The target is a bacterial SUI1 domain-containing protein.

Target sequence: MSSPPKKNRGRVDILRQKAHRGGKTVTVVTGFVGISEAEKEVLAKQMQKACGAGGTVKEGRIEIQGDQREAVALILTDAGFRPVFAGG

Starting binder sequence: SLTPREARQAEADYRVNLIIRIAARVKPINPALRAIILRAIRPYGAALSRRQALRQIRVARRELRRAPPGRRDLRRTLREIIRALQAVVARN

Predicted structure:
Amino acid sequence: MSSPPKKNRGRVDILRQKAHRGGKTVTVVTGFVGISEAEKEVLAKQMQKACGAGGTVKEGRIEIQGDQREAVALILTDAGFRPVFAGG
Amino acid sequence: SLTPREARQAEADYRVNLIIRIAARVKPINPALRAIILRAIRPYGAALSRRQALRQIRVARRELRRAPPGRRDLRRTLREIIRALQAVVARN
Repeated sequence: MSSPPKKNRGRVDILRQKAHRGGKTVTVVTGFVGISEAEKEVLAKQMQKACGAGGTVKEGRIEIQGDQREAVALILTDAGFRPVFAGG
Repeated sequence: SLTPREARQAEADYRVNLIIRIAARVKPINPALRAIILRAIRPYGAALSRRQALRQIRVARRELRRAPPGRRDLRRTLREIIRALQAVVARN
């Protein structure tokens, strides 16, 4: 029996931000729709492990320390989201 | 407009292409991330048409040719992606 494609969980945006000029880089995932805080926490833990970086879920967004946009995009794709690099 | 089948194939094509392009940019690819990449490839790869799978093999081979010899993590991952897509091409 062939595996079906992953369900489409919608578009999410991946941003790279700095706290201030010369500040630390943070990767931010935003735009989640219809996903529980518990599932966001699971995704964030996967991202932290895959990136070797700290992270948190805050105000419905996932934040991962550093410029981790590529690894985060791979994890989101695996989970069925459609990630878009939205600046930074 | 696309039929449901065509839409599924187009989405799979987009996602496989995205995985290949992003994997080529990640430094390094540790074992946890490689497992995620390969897991993600399987269902999307399986949904590709033969023509789409051949195209994505060419994309992955181009990235493999560009990969520095010292990037063993990337080169291994790309070879495993190519193998997975070749299996899609080979199915009847």

All structures and binding outcomes described here come from computed models of the complex, not from measurements.

## Design 1: Positions 22 and 25

Under the binder mutations Ile22→Asn and Arg25→Phe, the interface is predicted to become much stronger. Both lie in helix 1. Asn22 keeps isoleucine's contacts with target Glu70 and Leu74 but loses target Phe85, while Phe25 rests against Glu70 without arginine's salt bridge. In the binder's loop, Val26 and Asn30 gain packing against target Ala71 and Ala50, respectively. Better seating of the loop may explain the gain, though neither mutation can be credited alone. This design becomes the template, the best so far and the basis for further mutations.

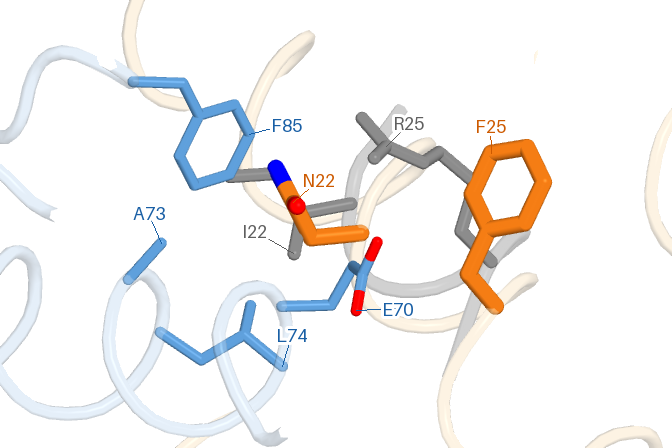
Ile22→Asn and Arg25→Phe beside target Glu70, Leu74 and Phe85, with old side chains gray, new ones orange and target residues blue. Here and below, any dashes link polar atoms that lie close in one sampled model; the text goes by what most predictions agree on, which may be fewer bonds.

## Design 2: Positions 14 and 19

With Tyr14→Glu and Ile19→Phe, the modelled binder appears to hold the target far less tightly. In the template, these helix 1 residues lie against the target, Tyr14 at Arg82 and Ile19 at Leu74 and Thr77. The variant cannot be placed reliably, so its contacts are unknown. A bulky ring at position 19 may crowd the target helix. The template stays.

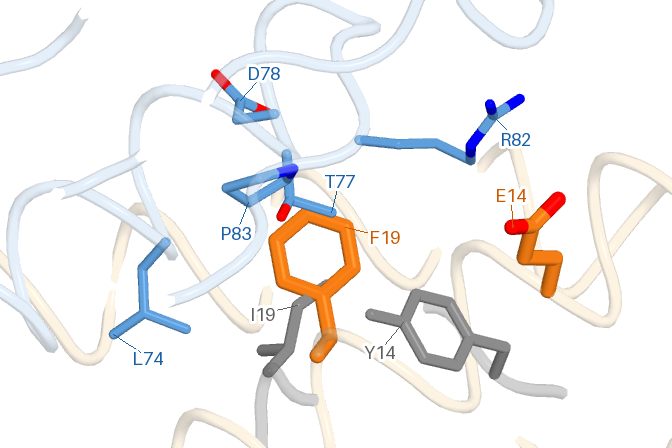
Tyr14→Glu and Ile19→Phe with target Leu74, Thr77 and Arg82.

## Design 3: Positions 40 and 46

Think of Ala40→Thr and Ala46→Leu, both in helix 2, as a downgrade to predicted binding. Ala40 touches target Asp78 and forms a backbone hydrogen bond to it. Thr40 also touches and hydrogen-bonds to Asp78, and adds contact with target Thr77. Position 46 has no lasting target contact in either form. These contacts do not explain the loss, and neither mutation is kept.

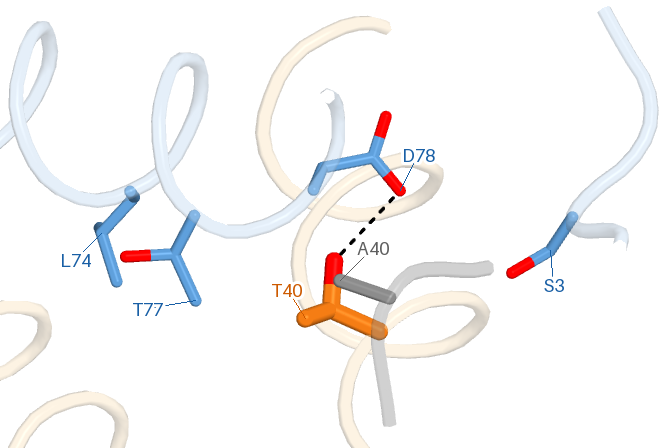
Ala40→Thr near target Leu74, Thr77 and Asp78.

## Design 4: Positions 19 and 44

With Ile19→Asn and Tyr44→Trp, the computed complex seems much more loosely bound. Asn19 still meets target Leu74 but no longer reaches Thr77. In helix 2, Tyr44 lies against target Lys6 and hydrogen-bonds to the Thr77 backbone; tryptophan lacks its hydroxyl and contacts target Pro5 instead. Packing at target Lys49 and Ala50 also disappears. Both mutations release Thr77, which may contribute to the loss. The template is unchanged.

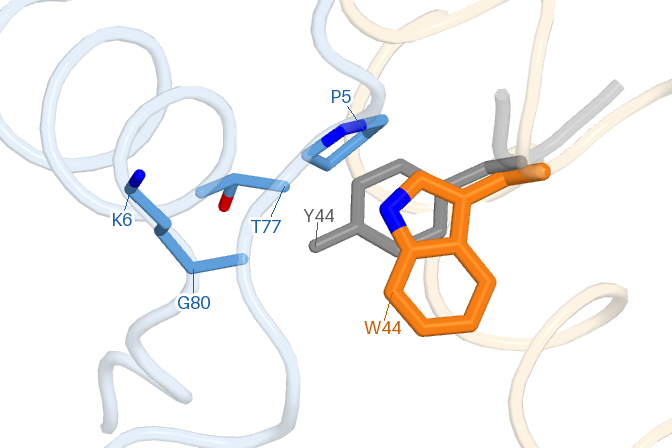
Tyr44→Trp beside target Pro5, Lys6 and Thr77.

## Design 5: Positions 11 and 39

Set against the template, the variant with Glu11→Ser and Arg39→Lys is predicted to bind far more weakly. Glu11, in helix 1, forms a salt bridge with target Arg82, whereas the short, neutral serine finds no stable partner. In helix 2, Lys39 preserves arginine's salt bridge to target Asp78 but sits near the positive charge of target Lys6. Lost attraction and added repulsion are both plausible causes. The pair is discarded.

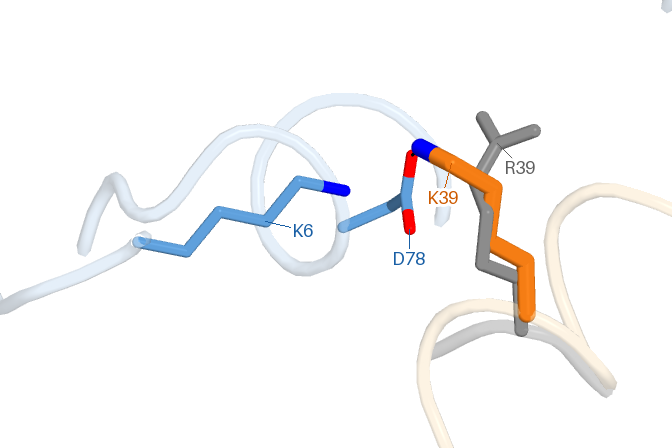
Arg39→Lys with target Lys6 and Asp78.

## Design 6: Positions 15 and 30

Under Arg15→Gln and Asn30→Ser, the interface is expected to be about as strong as before. In helix 1, Arg15 touches target Thr77 and the like-charged Arg82, and hydrogen-bonds to the target's Phe81 backbone. Gln15 confines its packing and hydrogen bonding to Thr77. In the loop, Ser30 keeps asparagine's bond to the backbone of target Ala50, but loses the packing there and the bond to target Lys49. Relief of charge repulsion may offset these losses. The template is retained.

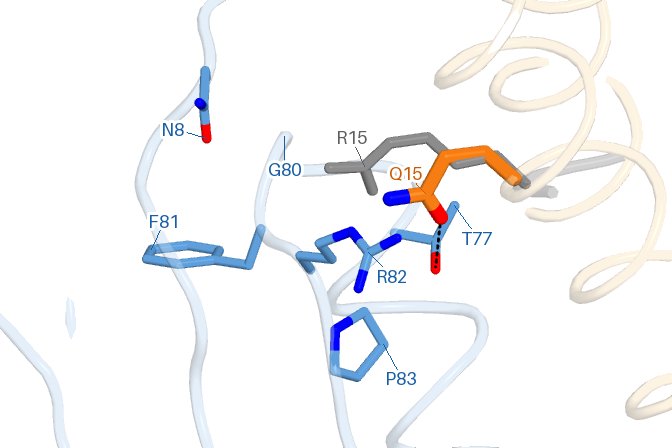
Arg15→Gln near target Thr77, Phe81 and Arg82.

## Design 7: Position 43

With Pro43→Ser, the binder is predicted to grip the target more tightly. Pro43, in helix 2, rests against target Lys6, while serine only grazes target Pro5 and Lys6. Elsewhere, binder Leu33 gains contact with target Ile75. Proline lacks a backbone amide hydrogen and tends to distort helices, so replacing it may let helix 2 settle better despite less local contact. This design becomes the template.

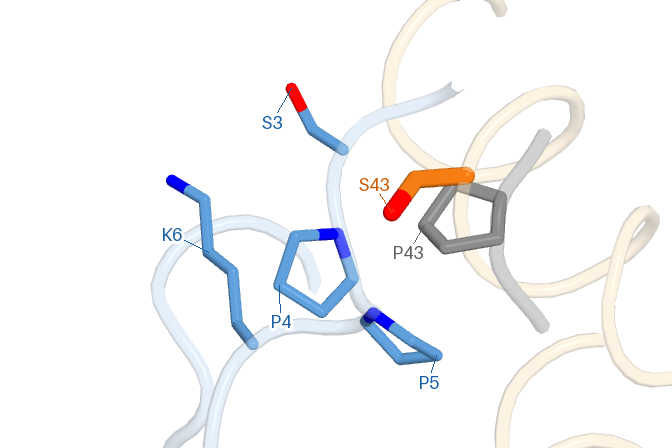
Pro43→Ser beside target Pro4, Pro5 and Lys6.

## Design 8: Positions 11 and 39

Glu11→Ile with Arg39→Met amounts to a large downgrade in computed binding. The template residues form salt bridges with target Arg82 and Asp78, respectively, which neither hydrophobic replacement can make. The model finds no dependable arrangement for the complex, so blaming the missing charge pairs is an inference. Neither mutation is carried forward.

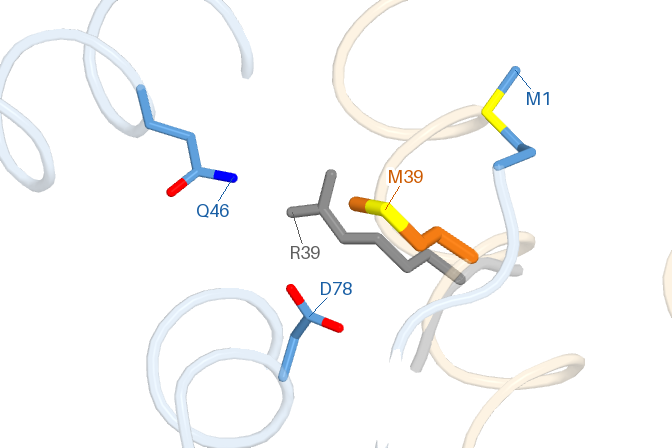
Arg39→Met with target Met1, Gln46 and Asp78.

## Design 9: Positions 19 and 33

With Ile19→Ser and Leu33→Lys, the predicted complex seems far looser. In the template, Ile19 covers target Leu74 and Thr77, and Leu33 in helix 2 sits against target Ala50 and Ile75. How the variant docks is uncertain. Serine offers little packing surface, and lysine would bring a charge into a nonpolar patch, so either could be costly. The template stands.

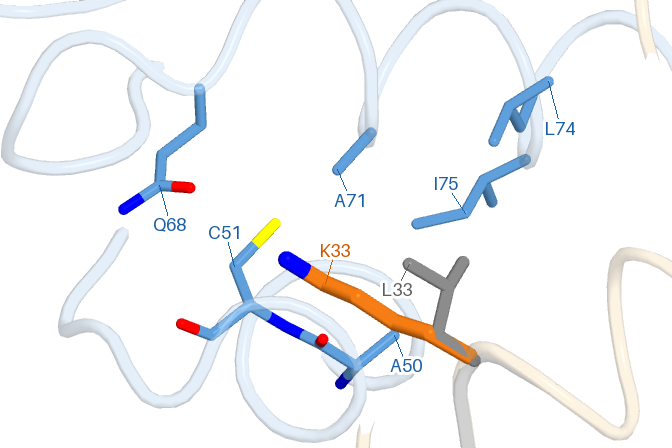
Leu33→Lys laid onto the template's pose, near target Ala50, Leu74 and Ile75.

## Design 10: Positions 19 and 43

Compared with the template, the Ile19→Arg and Ser43→Phe variant is expected to bind more weakly. Arg19 gives up isoleucine's hold on target Leu74 and Thr77, while Phe43 reaches target Pro4 in place of serine's glancing contacts. The binder shifts: its Ile20 and Ala24 now meet target Glu70, and its Tyr14 and Arg15 lose contacts. A long, charged residue at position 19 may force this move, though the new ring could contribute. Both mutations are dropped.

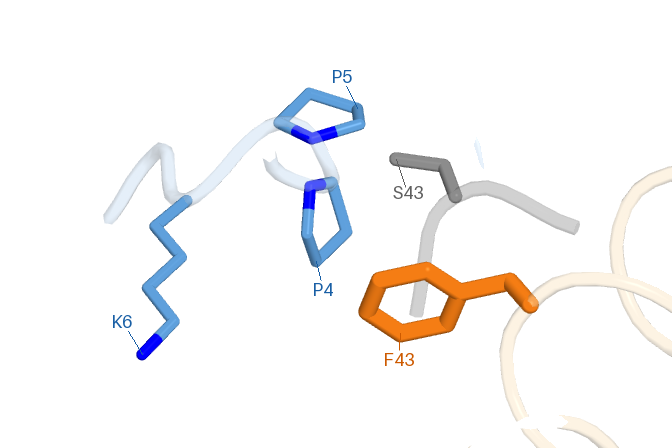
Ser43→Phe beside target Pro4, Pro5 and Lys6.

## Design 11: Positions 18 and 19

Under Leu18→Phe and Ile19→Thr, the modelled interface becomes stronger. Leu18, in helix 1, only brushes target Leu74 and Thr77, whereas Phe18 lies against target Ala73, Pro83 and Phe85. Thr19 keeps the Leu74 contact but loses Thr77, and binder Ala40 regains its backbone hydrogen bond to target Asp78. Threonine is compact and β-branched like isoleucine, which may suit this site, but this design alone cannot divide the credit. It becomes the template.

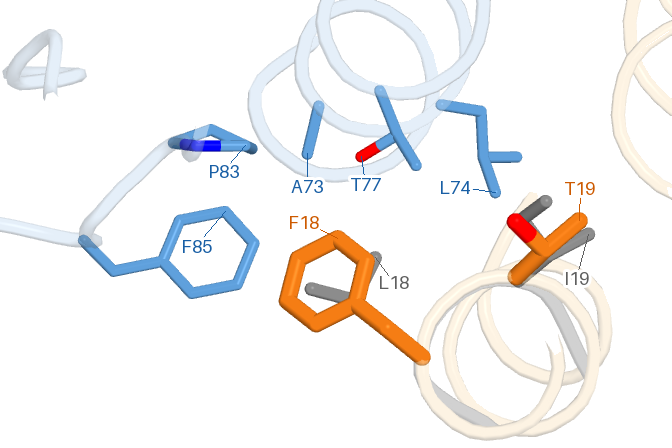
Leu18→Phe and Ile19→Thr with target Ala73, Leu74, Pro83 and Phe85.

## Design 12: Position 44

With Tyr44→Arg, the binder is computed to bind much less tightly. Tyrosine lies against target Lys6 and Thr77 and hydrogen-bonds to the Thr77 backbone. Arginine bonds to the backbones of target Thr77 and Asp78 but loses that packing. Farther away, binder Phe18 and Asn22 lose target Phe85, and binder Leu33 loses target Leu74. This single mutation suggests that tyrosine helps seat the whole binder in a way hydrogen bonds alone cannot. Tyr44 stays.

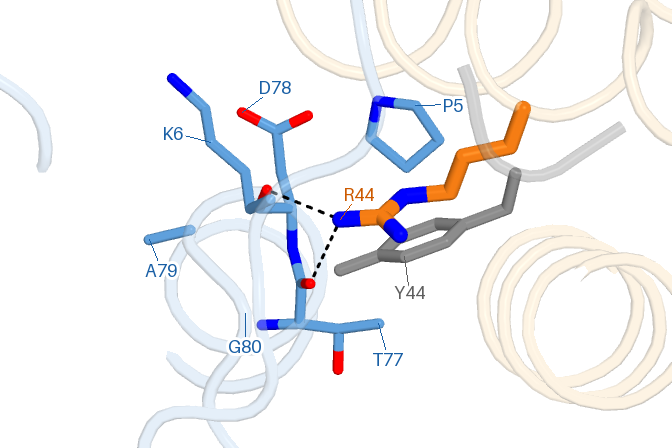
Tyr44→Arg near target Lys6, Thr77 and Asp78.

## Design 13: Position 14

Think of Tyr14→Arg as roughly neutral for predicted binding. Tyrosine leans on target Arg82, while arginine makes no persistent contact, and binder Asn22 also loses touch with target Phe85. The tyrosine's packing therefore appears dispensable. This casts suspicion on Phe19 in design 2, although glutamate at position 14 need not behave like arginine. The template keeps Tyr14.

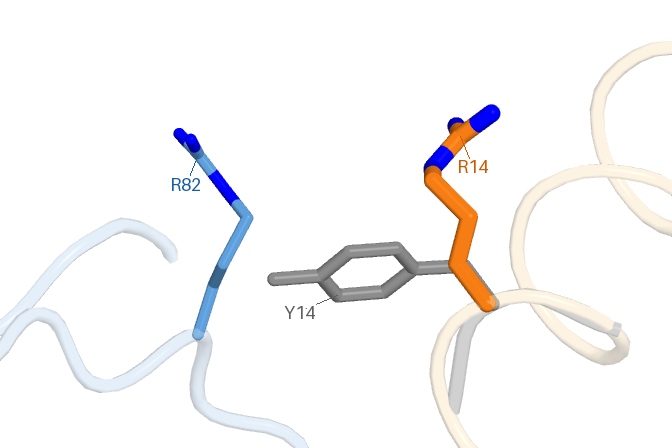
Tyr14→Arg beside target Arg82.

## Design 14: Position 18

With Phe18→Leu, the modelled complex seems about as tightly bound as the template. Leucine retains target Pro83 but gives up the ring's contacts with target Ala73 and Phe85. This reversal leaves Thr19 as the only difference from design 7, suggesting that threonine supplies much of the gain in design 11, although its own contacts do not show why. More packing need not mean better predicted binding. Phe18 remains in the template.

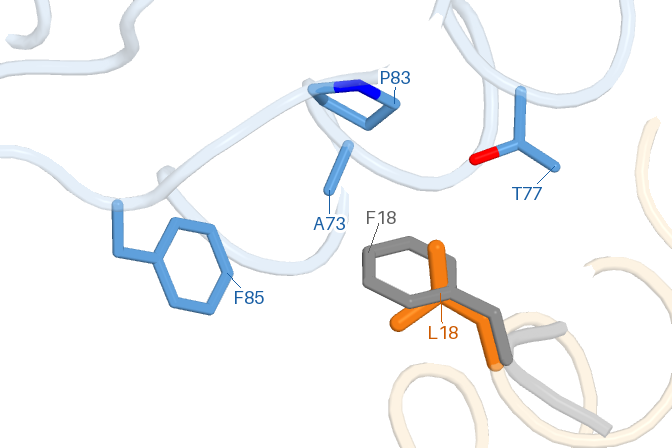
Phe18→Leu with target Ala73, Pro83 and Phe85.

## Design 15: Positions 15 and 40

Relative to the template, the Arg15→Lys and Ala40→Pro variant is predicted to bind more weakly. Lys15 keeps arginine's hydrogen bond to the backbone of target Phe81 but loses the one to Gly80. Pro40 still touches target Asp78, yet lacks the amide hydrogen to donate a backbone bond. Binder Asn30 and Ala32 also lose contacts around target Lys49 and Ala50. Proline may disturb helix 2, though its effect is not isolated. The pair is not adopted.

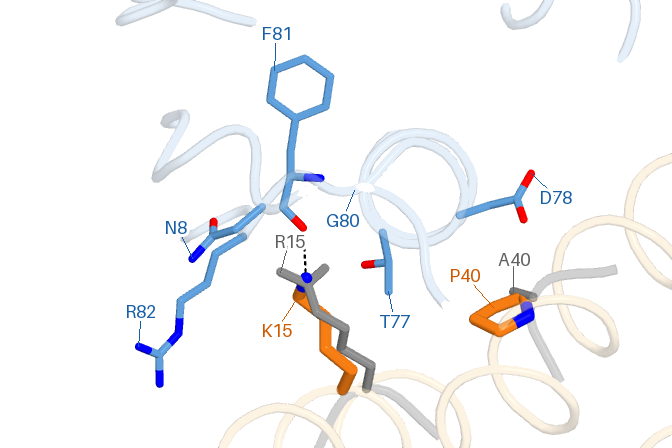
Arg15→Lys and Ala40→Pro near target Asp78, Gly80 and Phe81.

## Design 16: Positions 26 and 36

Under Val26→Ala and Ile36→Val, the computed interface becomes neither clearly stronger nor weaker. In the loop, Val26 contacts target Glu70 and Ala71, while alanine only skims Glu70 and Leu74. In helix 2, Val36 preserves isoleucine's contacts with target Ile75 and Asp78. Binder Leu33 trades Ile75 for Ala71, perhaps compensating for the smaller loop residue. The template is unchanged.

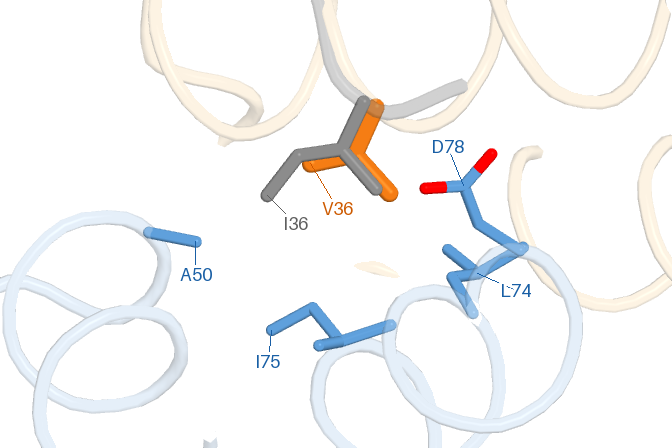
Ile36→Val beside target Ile75 and Asp78.

## Design 17: Positions 26 and 33

With Val26→Leu and Leu33→Val, the binder is expected to hold the target far less tightly. In the template, Val26 meets target Glu70 and Ala71, and Leu33 nestles among target Ala50, Leu74 and Ile75. The variant yields no trustworthy placement from which to read contacts. Both replacements are hydrophobic, so shape probably matters: leucine may crowd the loop, or valine may fall short of the patch. Neither is kept.

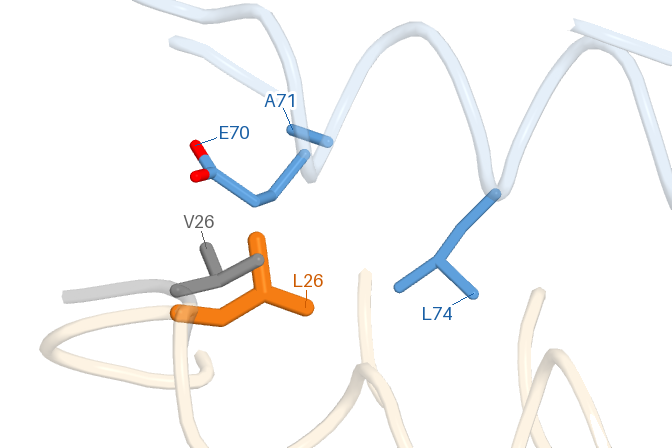
Val26→Leu with target Glu70, Ala71 and Leu74.

## Design 18: Positions 15 and 39

Arg15→Leu with Arg39→Asn counts as about neutral for predicted binding. Leu15 lies against target Thr77 and Arg82 without arginine's hydrogen bonds to the target backbone. Asn39 replaces the salt bridge to target Asp78 with a hydrogen bond and packing, and removes a positive charge near target Lys6. Neither arginine seems essential, which points toward the loss of Glu11 as a likely cause in designs 5 and 8. The template stays.

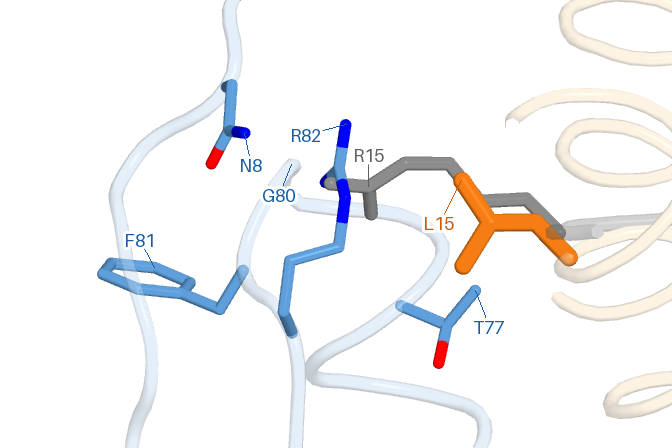
Arg15→Leu near target Thr77, Gly80, Phe81 and Arg82.

## What the target wants from a binder

The best design overall is design 11, which is predicted to bind far better than the starting binder and has a confidently modelled interface. It carries Leu18→Phe, Ile19→Thr, Ile22→Asn, Arg25→Phe and Pro43→Ser.

Final binder sequence: SLTPREARQAEADYRVNFTIRNAAFVKPINPALRAIILRAIRSYGAALSRRQALRQIRVARRELRRAPPGRRDLRRTLREIIRALQAVVARN

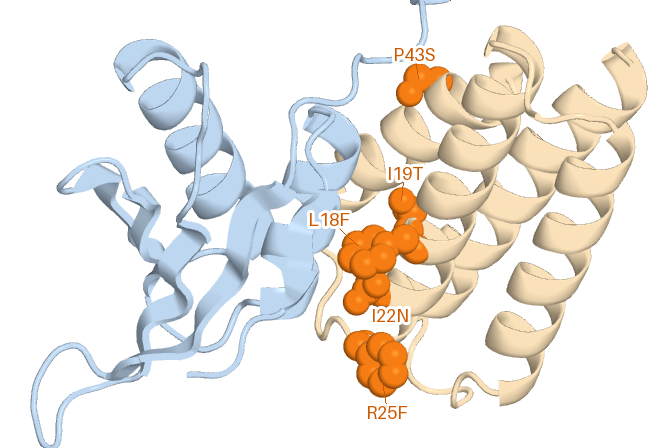
The final complex, with the target pale blue, the binder pale orange and side chains that differ from the start as orange spheres.

The predictions favor two binder helices and their connecting loop fitted closely around the target helix from Glu70 to Asp78. At the center, they favor a compact, β-branched residue at binder position 19, preferably threonine, with nonpolar Leu33, Ile36 and Ile37 covering target Leu74 and Ile75. Asn22 and Phe25 are favored as a pair near target Glu70, and Ala40 suits the close approach to target Asp78.

Around this center, the clearest preferences are tyrosine at binder position 44, supplying both packing and a hydrogen bond at target Thr77, and serine over proline at 43. The evidence also supports an acidic residue at 11 opposite target Arg82 and a hydrogen-bond donor at 39 for target Asp78, though neither position is varied alone. Binder positions 14, 15, 18, 30 and 36 each tolerate at least one substitution.

The predictions disfavor arginine at binder position 44. With less certainty, because the mutations come in pairs, they also disfavor tryptophan at 44, bulky, charged or other polar replacements for threonine at 19, a charged or shorter residue at 33, a larger one at 26, and threonine or proline at 40.